Ranking antibody variants against a DUF721 domain-containing protein

The target is a DUF721 domain-containing protein from Oscillatoriales, possibly a single domain of it. Its binding site combines helices with neighbouring strands and loops, mixing hydrophobic side chains with several arginines.

Target sequence: MNNIESVAIERFQTRSPIDLDSCQLNRELVGSRVVMVIDCPSTEKCHQLWRDRYLLMRRCLDLWLAHQIVISYKGHPYGRTPMRQSLA

Starting antibody Fv: VH: EVQLVQSGAEVKKPGSSVKVSCKASGGTFSESNISWVRQAPGQGLEWMGVIFLMFDIPNYAQKFQGRVTITADESTSTAYMELSSLRSEDTAVYYCARPLHDDETDERVTYWGQGTLVTVSS VL: NFMLTQPHSVSESPGKTVTISCTRSSGSIRINPVQWYQQRPGSAPTTVIYDDSNRPSGVPDRFSGSIDSSSNSASLTISGLKTEDEADYYCQSVDSILFTAVFGGGTKLTVL

Folding the sequences together gives this model.
Amino acid sequence: MNNIESVAIERFQTRSPIDLDSCQLNRELVGSRVVMVIDCPSTEKCHQLWRDRYLLMRRCLDLWLAHQIVISYKGHPYGRTPMRQSLA
Amino acid sequence: EVQLVQSGAEVKKPGSSVKVSCKASGGTFSESNISWVRQAPGQGLEWMGVIFLMFDIPNYAQKFQGRVTITADESTSTAYMELSSLRSEDTAVYYCARPLHDDETDERVTYWGQGTLVTVSS
Amino acid sequence: NFMLTQPHSVSESPGKTVTISCTRSSGSIRINPVQWYQQRPGSAPTTVIYDDSNRPSGVPDRFSGSIDSSSNSASLTISGLKTEDEADYYCQSVDSILFTAVFGGGTKLTVL
Repeated sequence: MNNIESVAIERFQTRSPIDLDSCQLNRELVGSRVVMVIDCPSTEKCHQLWRDRYLLMRRCLDLWLAHQIVISYKGHPYGRTPMRQSLA
Repeated sequence: EVQLVQSGAEVKKPGSSVKVSCKASGGTFSESNISWVRQAPGQGLEWMGVIFLMFDIPNYAQKFQGRVTITADESTSTAYMELSSLRSEDTAVYYCARPLHDDETDERVTYWGQGTLVTVSS
Repeated sequence: NFMLTQPHSVSESPGKTVTISCTRSSGSIRINPVQWYQQRPGSAPTTVIYDDSNRPSGVPDRFSGSIDSSSNSASLTISGLKTEDEADYYCQSVDSILFTAVFGGGTKLTVL
């Protein structure tokens, strides 16, 4: 089970109803929270992921993978979901 | 309404195995994870493991690695926890717990089963 | 991994306010959201706070949750104590490195 992160990311990527196969996925610590960075090969893919960002976010929460998603293109941020916060 | 209904109490001998079921209703079964948590008499809550239902991925607390198996059957909306090589210190109430995200309220509330008493005695 | 430490017991009179602490042993308390559960004798736990400070529908507003980064702790505060609040209270978080859940040891609240 020491590979749970890699299995979870692989399953998140391959079993998604949204095609993520061409993207690169990494987890990062931003401030005090874990973020899933999805680097897209094109701006068209960024638009697709942005449209369905809350589905992707919910799956990240269900796998304990991240509290925010950042969609990027060639390393440049395209958009980020609201971070689930401790403040009301 | 979200509900988790567990199987009935069991009395087991040392060295045997027990399999506890947890039938979930409400929400979409595959959109959650289910944890198993036990509580020995007079003691606190002890997390045993989880199954991430969307991706059928289990993970276990190190203490139980090798003795616990957590599975799920989507067709019956039921999760299972099997604990093998039982000892007297495994006597406890076993709970399933399921966090659910409500899309309308944005609430993420954990729901708990009623608990299953497993008694291990010689 | 990390531990969550709670006082073993607290007590207070009806109408007063009590605060139950939950201190994380390593890593920031802010890395993963903290949940609080109430367990009355003979019953399963129920959620009173999720994501550090949010109340589920049906939980009285006299229950509140907070985070203090300087002490690396979460707190559950119950104001206007009622005898029905007498229960065990557990904090819970996730270890995102090990993909495990962590529970505090629990706090017995007595209302006298």

All complexes here are computer models, so every outcome is predicted, not measured. Antibody residues carry H: (heavy) or L: (light), target residues have no prefix, and numbering runs sequentially along each chain. Each step is compared with the baseline, the best design so far.

Step 1. What follows from aspartate in place of L:Arg30, which contacts Ser32 and Arg33, and lysine in place of L:Phe99, which lies against Ile4, Glu5, Arg27, Trp64 and Leu65?

Prediction: A large predicted loss. The antibody shifts, and the L:Asp30 backbone hydrogen-bonds to Arg84. L:Lys99 still reaches Trp64 but gives up the other packing and brings positive charge near Arg27, both probably costly.

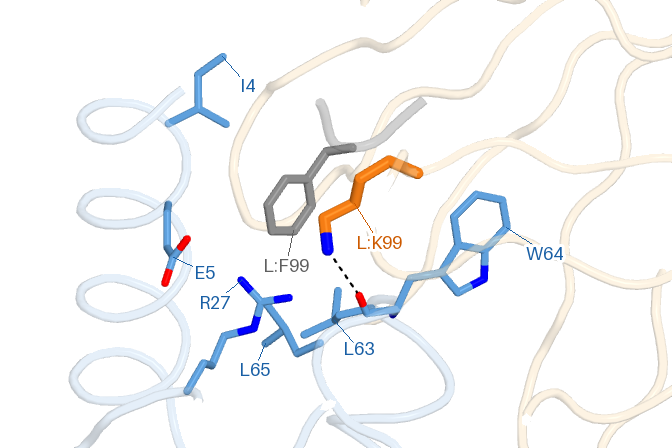
Lysine (orange, new) in place of L:Phe99 (gray, old), with target Ile4, Arg27 and Trp64 (blue). Dashes in these pictures mark polar contacts in a single prediction; only those that persist from model to model count as bonds in the text.

Step 2. Does glycine in place of H:Asp106, which has no lasting target contact, matter?

Prediction: Predicted affinity is essentially unchanged, and the baseline stays. Glycine merely grazes Ser86, and the aspartate apparently has little to lose here.

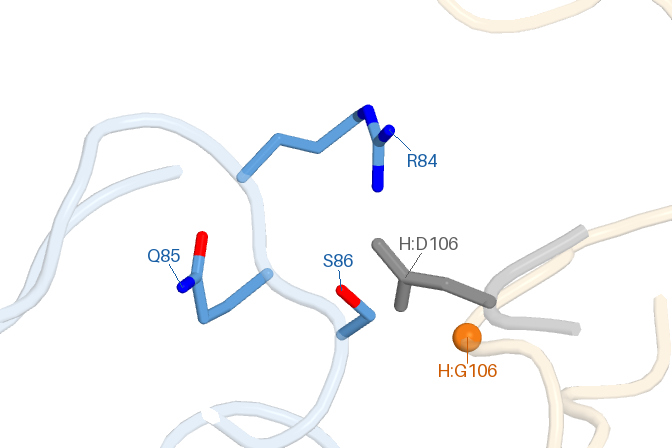
Glycine in place of H:Asp106, with target Arg84, Gln85 and Ser86.

Step 3. H:Phe52 rests on Asp62, Leu63 and Trp64, H:Asp103 and H:Arg108 form salt bridges with Arg58 and Asp62 respectively, and L:Asn32 hydrogen-bonds to His67. What about methionine in place of H:Phe52, serine in place of both H:Asp103 and H:Arg108, and aspartate in place of L:Asn32?

Prediction: This is a poorer predicted binder. The His67 bond survives a shift in pose, but both bridges vanish and methionine only brushes Ile4. Any of these losses could contribute.

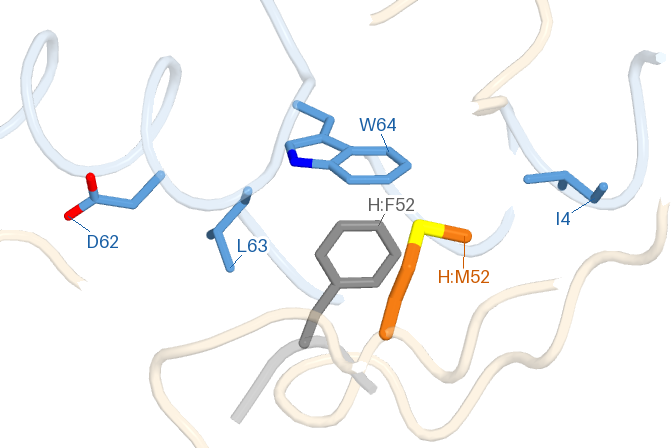
Methionine in place of H:Phe52, with target Ile4, Asp62, Leu63 and Trp64.

Step 4. H:Glu31 grazes Asp62, L:Asp52 pairs with Arg33, and L:Thr100 grazes Trp64. How does the design fare with histidine in place of H:Glu31, tryptophan in place of H:Phe52, glutamine in place of L:Asp52 and phenylalanine in place of L:Thr100?

Prediction: Predicted binding holds level, and nothing is kept. The pose moves, the Arg33 bridge goes, and H:His31 and L:Phe100 make only glancing contact. H:Trp52 covers Leu63 and Trp64 and bonds to the Leu63 backbone, suggesting another aromatic ring can serve.

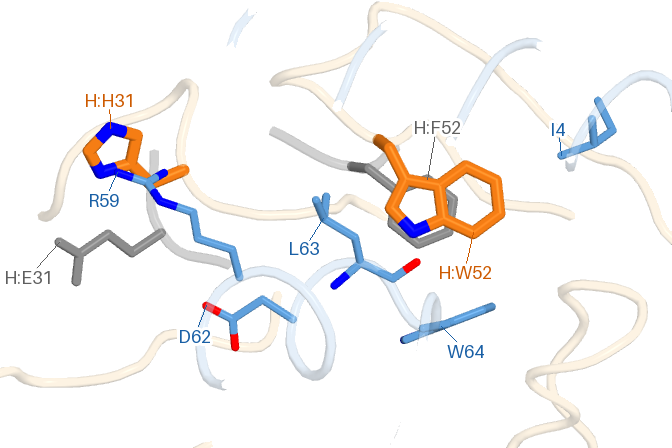
Tryptophan in place of H:Phe52 and histidine in place of H:Glu31, with target Arg59, Leu63 and Trp64.

Step 5. What does lysine in place of L:Phe99, the ring spanning Ile4, Trp64 and their neighbours, do alone?

Prediction: Predicted affinity falls sharply. The antibody shifts, and lysine bonds to the Trp64 backbone without replacing the ring's packing. This substitution suffices for a large loss, probably through lost hydrophobic contact and repulsion from nearby Arg27.

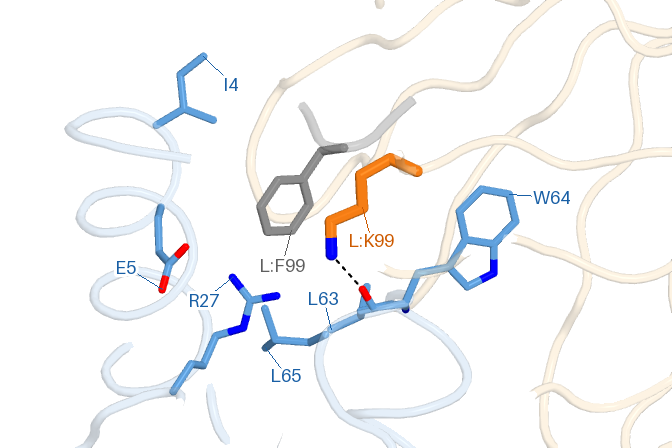
Lysine in place of L:Phe99, with target Ile4, Arg27, Trp64 and Leu65.

Step 6. H:Phe55 meets Arg11, Phe12, Arg15 and Leu63, H:Ile57 meets Val7 and Arg11, H:His101 grazes Arg58, and L:Pro33 rests on His67. What comes of isoleucine in place of H:Phe55, glutamate in place of H:Ile57, valine in place of H:His101 and tyrosine in place of L:Pro33?

Prediction: This is a better predicted binder and becomes the baseline. H:Ile55 fits against Ala8, Arg11 and Leu63, while H:Glu57 lies along Ile4 and Val7 and forms a salt bridge with Arg11. H:Val101 presses against Arg58, and L:Tyr33 reaches Leu61, His67 and Arg84. The added contacts may explain the gain, but no single substitution can be credited.

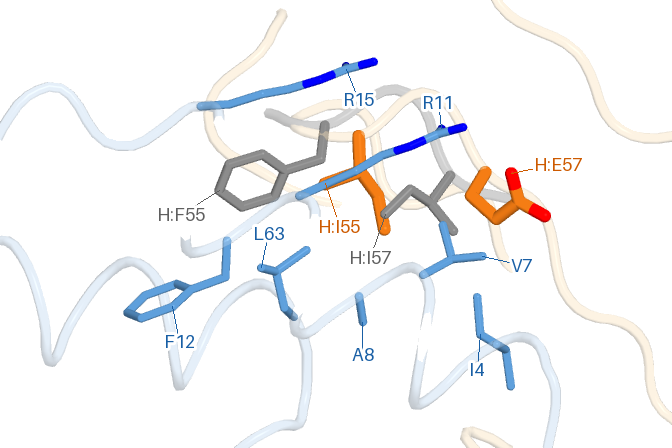
Isoleucine in place of H:Phe55 and glutamate in place of H:Ile57, with target Val7, Ala8, Arg11 and Leu63.

Step 7. H:Phe52 and L:Val94 both touch Trp64, H:Met54 lies on Arg59 and Leu63, and the L:Ser96 backbone bonds to Arg27. What about valine in place of H:Phe52, asparagine in place of H:Met54, tyrosine in place of L:Val94 and isoleucine in place of L:Ser96?

Prediction: The variant is expected to be a far weaker binder. It cannot be placed reliably on the target, so contacts offer no explanation.

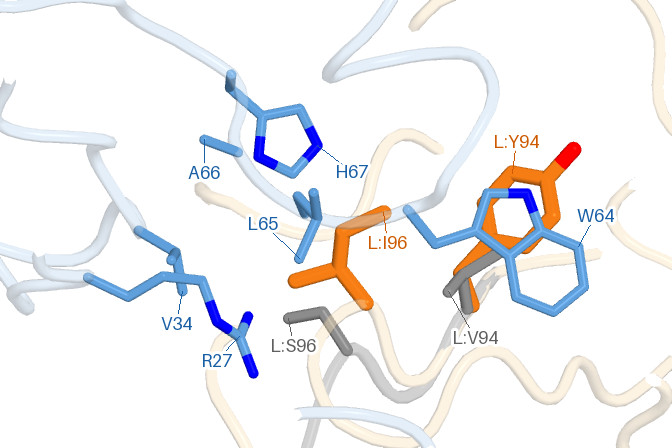
Isoleucine in place of L:Ser96 and tyrosine in place of L:Val94, overlaid on the baseline pose with target Arg27 and Trp64.

Step 8. L:Ile31 contacts Leu29, Ser32 and Val34, and L:Tyr33 contacts Leu61, His67 and Arg84. What happens with serine in place of L:Ile31 and proline in place of L:Tyr33?

Prediction: Predicted affinity rises, and both substitutions join the baseline. Serine hydrogen-bonds to the Ser32 backbone and, through its own backbone, to His67. The restored proline rests on His67, and L:Asn32 gains a bond to it, though the L:Asp52 bridge to Arg33 goes. Smaller residues may let this loop settle around His67.

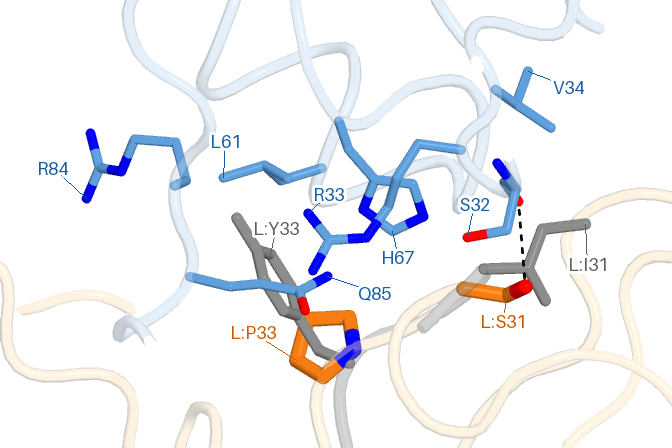
Serine in place of L:Ile31 and proline in place of L:Tyr33, with target Ser32, His67 and Arg84.

Step 9. H:Glu31 grazes Asp62, L:Ser31 bonds to Ser32 and His67, L:Val94 touches Trp64, and L:Ser96 bonds to Arg27. What follows from arginine in place of H:Glu31, leucine in place of L:Ser31, tryptophan in place of L:Val94 and tyrosine in place of L:Ser96?

Prediction: Together they are predicted to weaken binding greatly. Arginine still only grazes Asp62, tryptophan stays on Trp64, and leucine and tyrosine add packing around His67. However, the hydrogen bonds of L:Ser31 and L:Arg30 disappear, perhaps outweighing the extra contact.

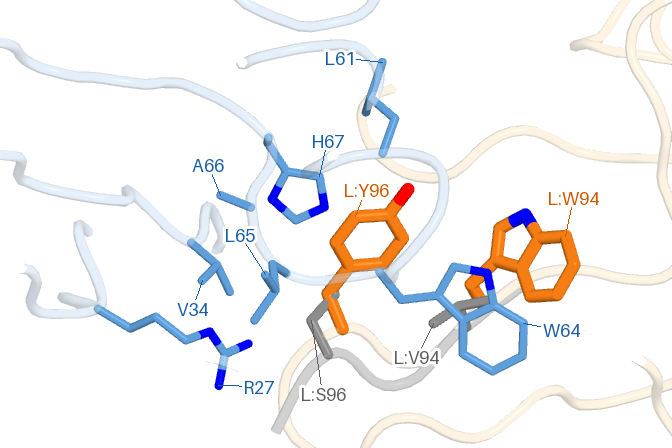
Tyrosine in place of L:Ser96 and tryptophan in place of L:Val94, with target Arg27, Trp64 and His67.

Step 10. H:Phe52 touches Ile4, Leu63 and Trp64, L:Ser31 and L:Pro33 contact His67, and L:Ser53 bonds to Ser86. What about serine in place of H:Phe52, phenylalanine in place of L:Ser31, asparagine in place of L:Pro33 and arginine in place of L:Ser53?

Prediction: A steep predicted loss. No dependable arrangement of the complex emerges, leaving the cause unresolved.

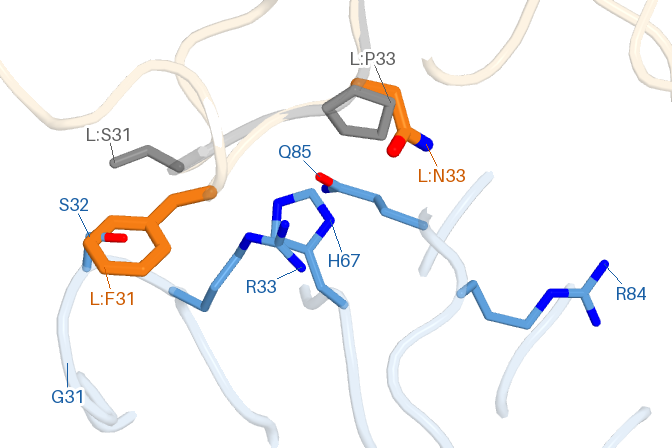
Phenylalanine in place of L:Ser31 and asparagine in place of L:Pro33, overlaid on the baseline pose with target Ser32 and His67.

Step 11. What is the effect of leucine in place of H:Glu57, which touches Ile4 and Val7 and pairs with Arg11?

Prediction: It is predicted to strengthen binding and is carried forward. Leucine gives up the salt bridge but covers Ile4, Val7 and Ala8, while the H:Asp56 backbone gains a bond to Arg11. This nonpolar helix face seems to suit a hydrophobic side chain better than a charged one.

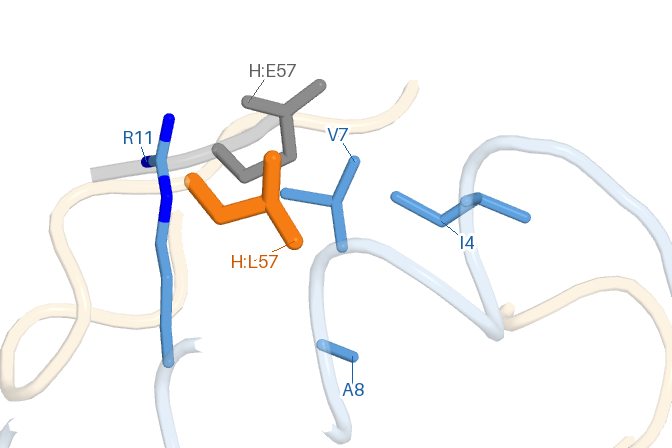
Leucine in place of H:Glu57, with target Ile4, Val7, Ala8 and Arg11.

Step 12. How does leucine in place of H:Ile55, which sits against Ala8, Arg11 and Leu63, compare?

Prediction: Predicted affinity hardly moves, so isoleucine stays. Leucine meets the same residues and adds a backbone bond to Arg15, and the two isomers appear interchangeable.

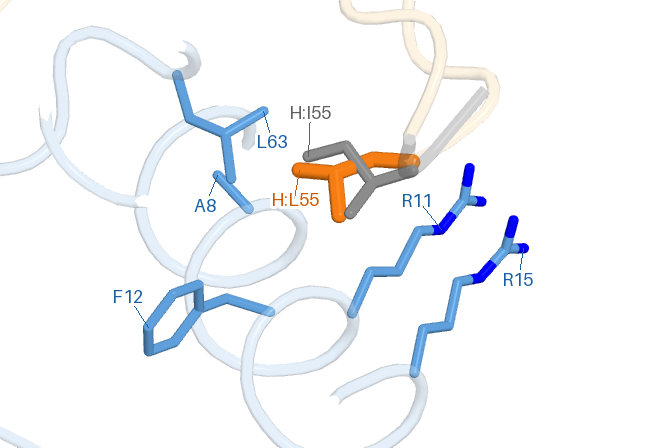
Leucine in place of H:Ile55, with target Ala8, Arg11, Arg15 and Leu63.

Step 13. What about phenylalanine in place of H:Ile55, on that same patch, with asparagine in place of L:Asp52, which hydrogen-bonds to Gln85?

Prediction: The result is a poorer predicted binder. The ring reaches Phe12 and Arg59 but leaves Ala8, H:Met54 loses Asp62 and Leu63, and asparagine holds no stable contact. The ring may displace its neighbour, but either substitution could be responsible.

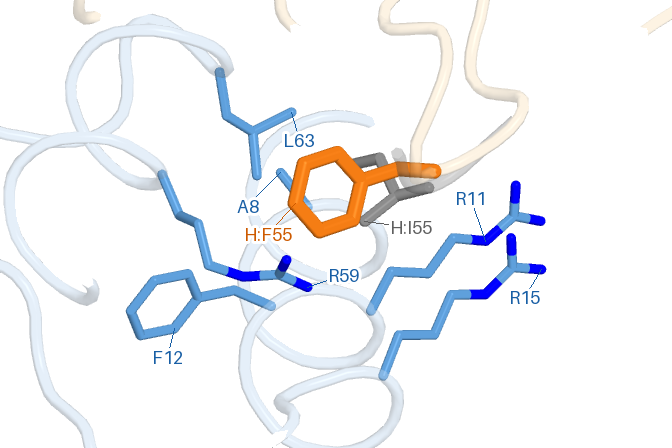
Phenylalanine in place of H:Ile55, with target Arg11, Phe12, Arg59 and Leu63.

Step 14. What comes of tyrosine in place of H:Ile55, again on that patch, with histidine in place of L:Asn32, which bonds to His67?

Prediction: Expected binding is about the same, and the baseline stands. Tyrosine lies against Arg11, Phe12, Arg15 and Leu63, and H:Met54 again loses contacts. Histidine keeps the His67 bond and adds packing, so either it compensates or a ring at H:55 costs little.

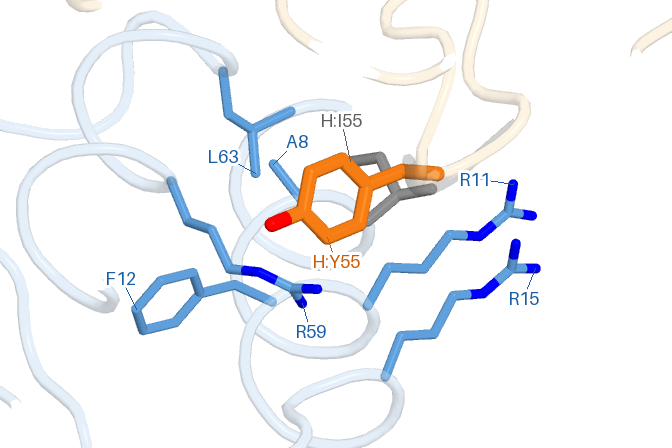
Tyrosine in place of H:Ile55, with target Arg11, Phe12, Arg15 and Leu63.

Step 15. What does isoleucine in place of H:Phe52, which rests on Leu63 and Trp64, do?

Prediction: Predicted affinity falls a long way. Isoleucine keeps Leu63 but loses Trp64. Hydrophobicity alone seems insufficient, and with tryptophan tolerated in step 4, the position probably needs an aromatic ring.

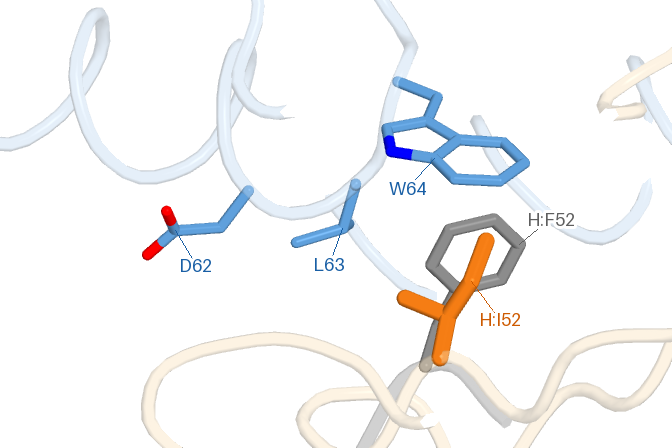
Isoleucine in place of H:Phe52, with target Asp62, Leu63 and Trp64.

Step 16. H:Arg108 now sits near the similarly charged Arg84, and L:Ser53 has no consistent contact. What happens with tyrosine in place of H:Arg108 and phenylalanine in place of L:Ser53?

Prediction: There is no clear predicted gain or loss, and neither is kept. The rings only skim Arg84 and Ser86 respectively, and removing the like charge brings no evident benefit.

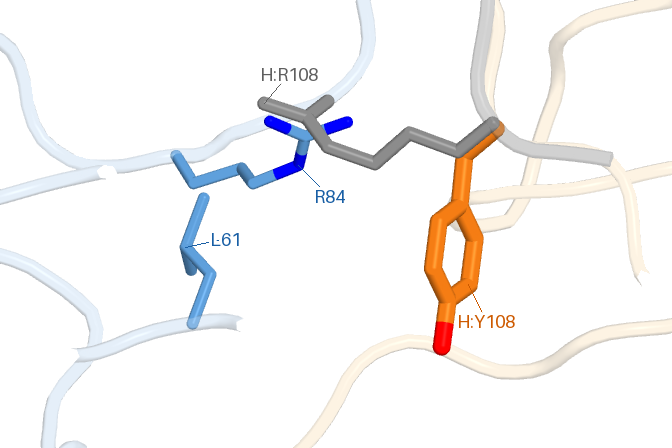
Tyrosine in place of H:Arg108, with target Leu61 and Arg84.

Step 17. What follows from threonine in place of H:Asp103, which forms a salt bridge with Arg58?

Prediction: Predicted binding stays level, and aspartate remains. Threonine scarcely reaches Arg58, suggesting this bridge adds little, as is common for charge pairs exposed to water.

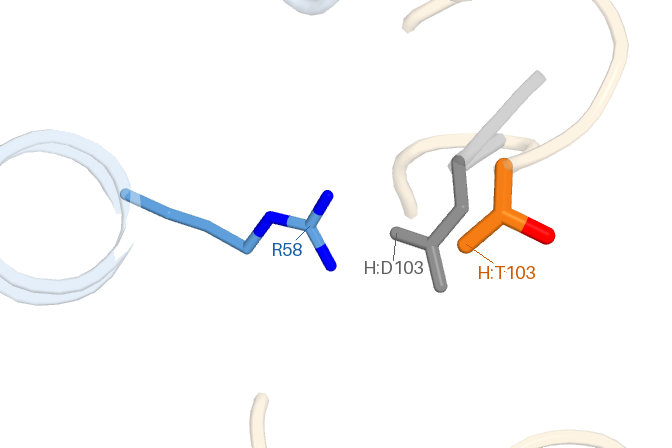
Threonine in place of H:Asp103, with target Arg58.

The best design is the baseline from step 11, expected to be a far stronger binder than the start, with a confidently modelled interface. It carries isoleucine in place of H:Phe55, leucine in place of H:Ile57, valine in place of H:His101 and serine in place of L:Ile31.

Final antibody Fv: VH: EVQLVQSGAEVKKPGSSVKVSCKASGGTFSESNISWVRQAPGQGLEWMGVIFLMIDLPNYAQKFQGRVTITADESTSTAYMELSSLRSEDTAVYYCARPLVDDETDERVTYWGQGTLVTVSS VL: NFMLTQPHSVSESPGKTVTISCTRSSGSIRSNPVQWYQQRPGSAPTTVIYDDSNRPSGVPDRFSGSIDSSSNSASLTISGLKTEDEADYYCQSVDSILFTAVFGGGTKLTVL

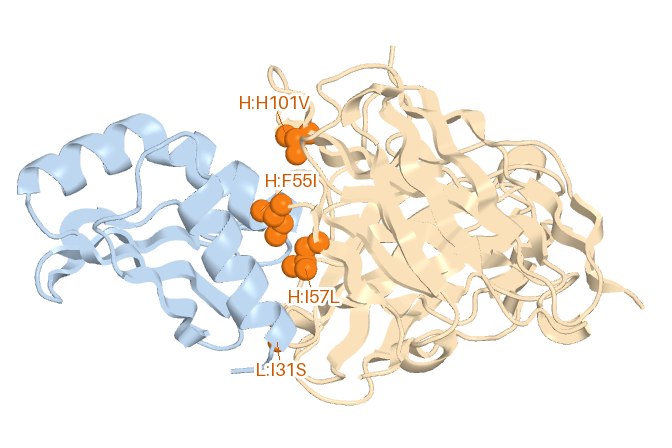
The final complex, with the target pale blue, the antibody pale orange and side chains differing from the start as orange spheres.

The predictions favor a hydrophobic core around Leu63 and Trp64, carried by aromatic rings at H:52 and L:99 and lined by H:Trp47, H:Val50 and L:Val94. Along the helix from Ile4 to Arg11, they favor leucine at H:57 and isoleucine or leucine at H:55. A small hydrogen-bonding residue at L:31, proline at L:33 and valine at H:101 also appear suitable, though that evidence comes from combined substitutions. The salt bridge from H:Asp103 seems dispensable.

They argue against nonaromatic residues at H:52, lysine at L:99 beside Arg27, and, less certainly, adding bulk at L:31, L:94 and L:96 together.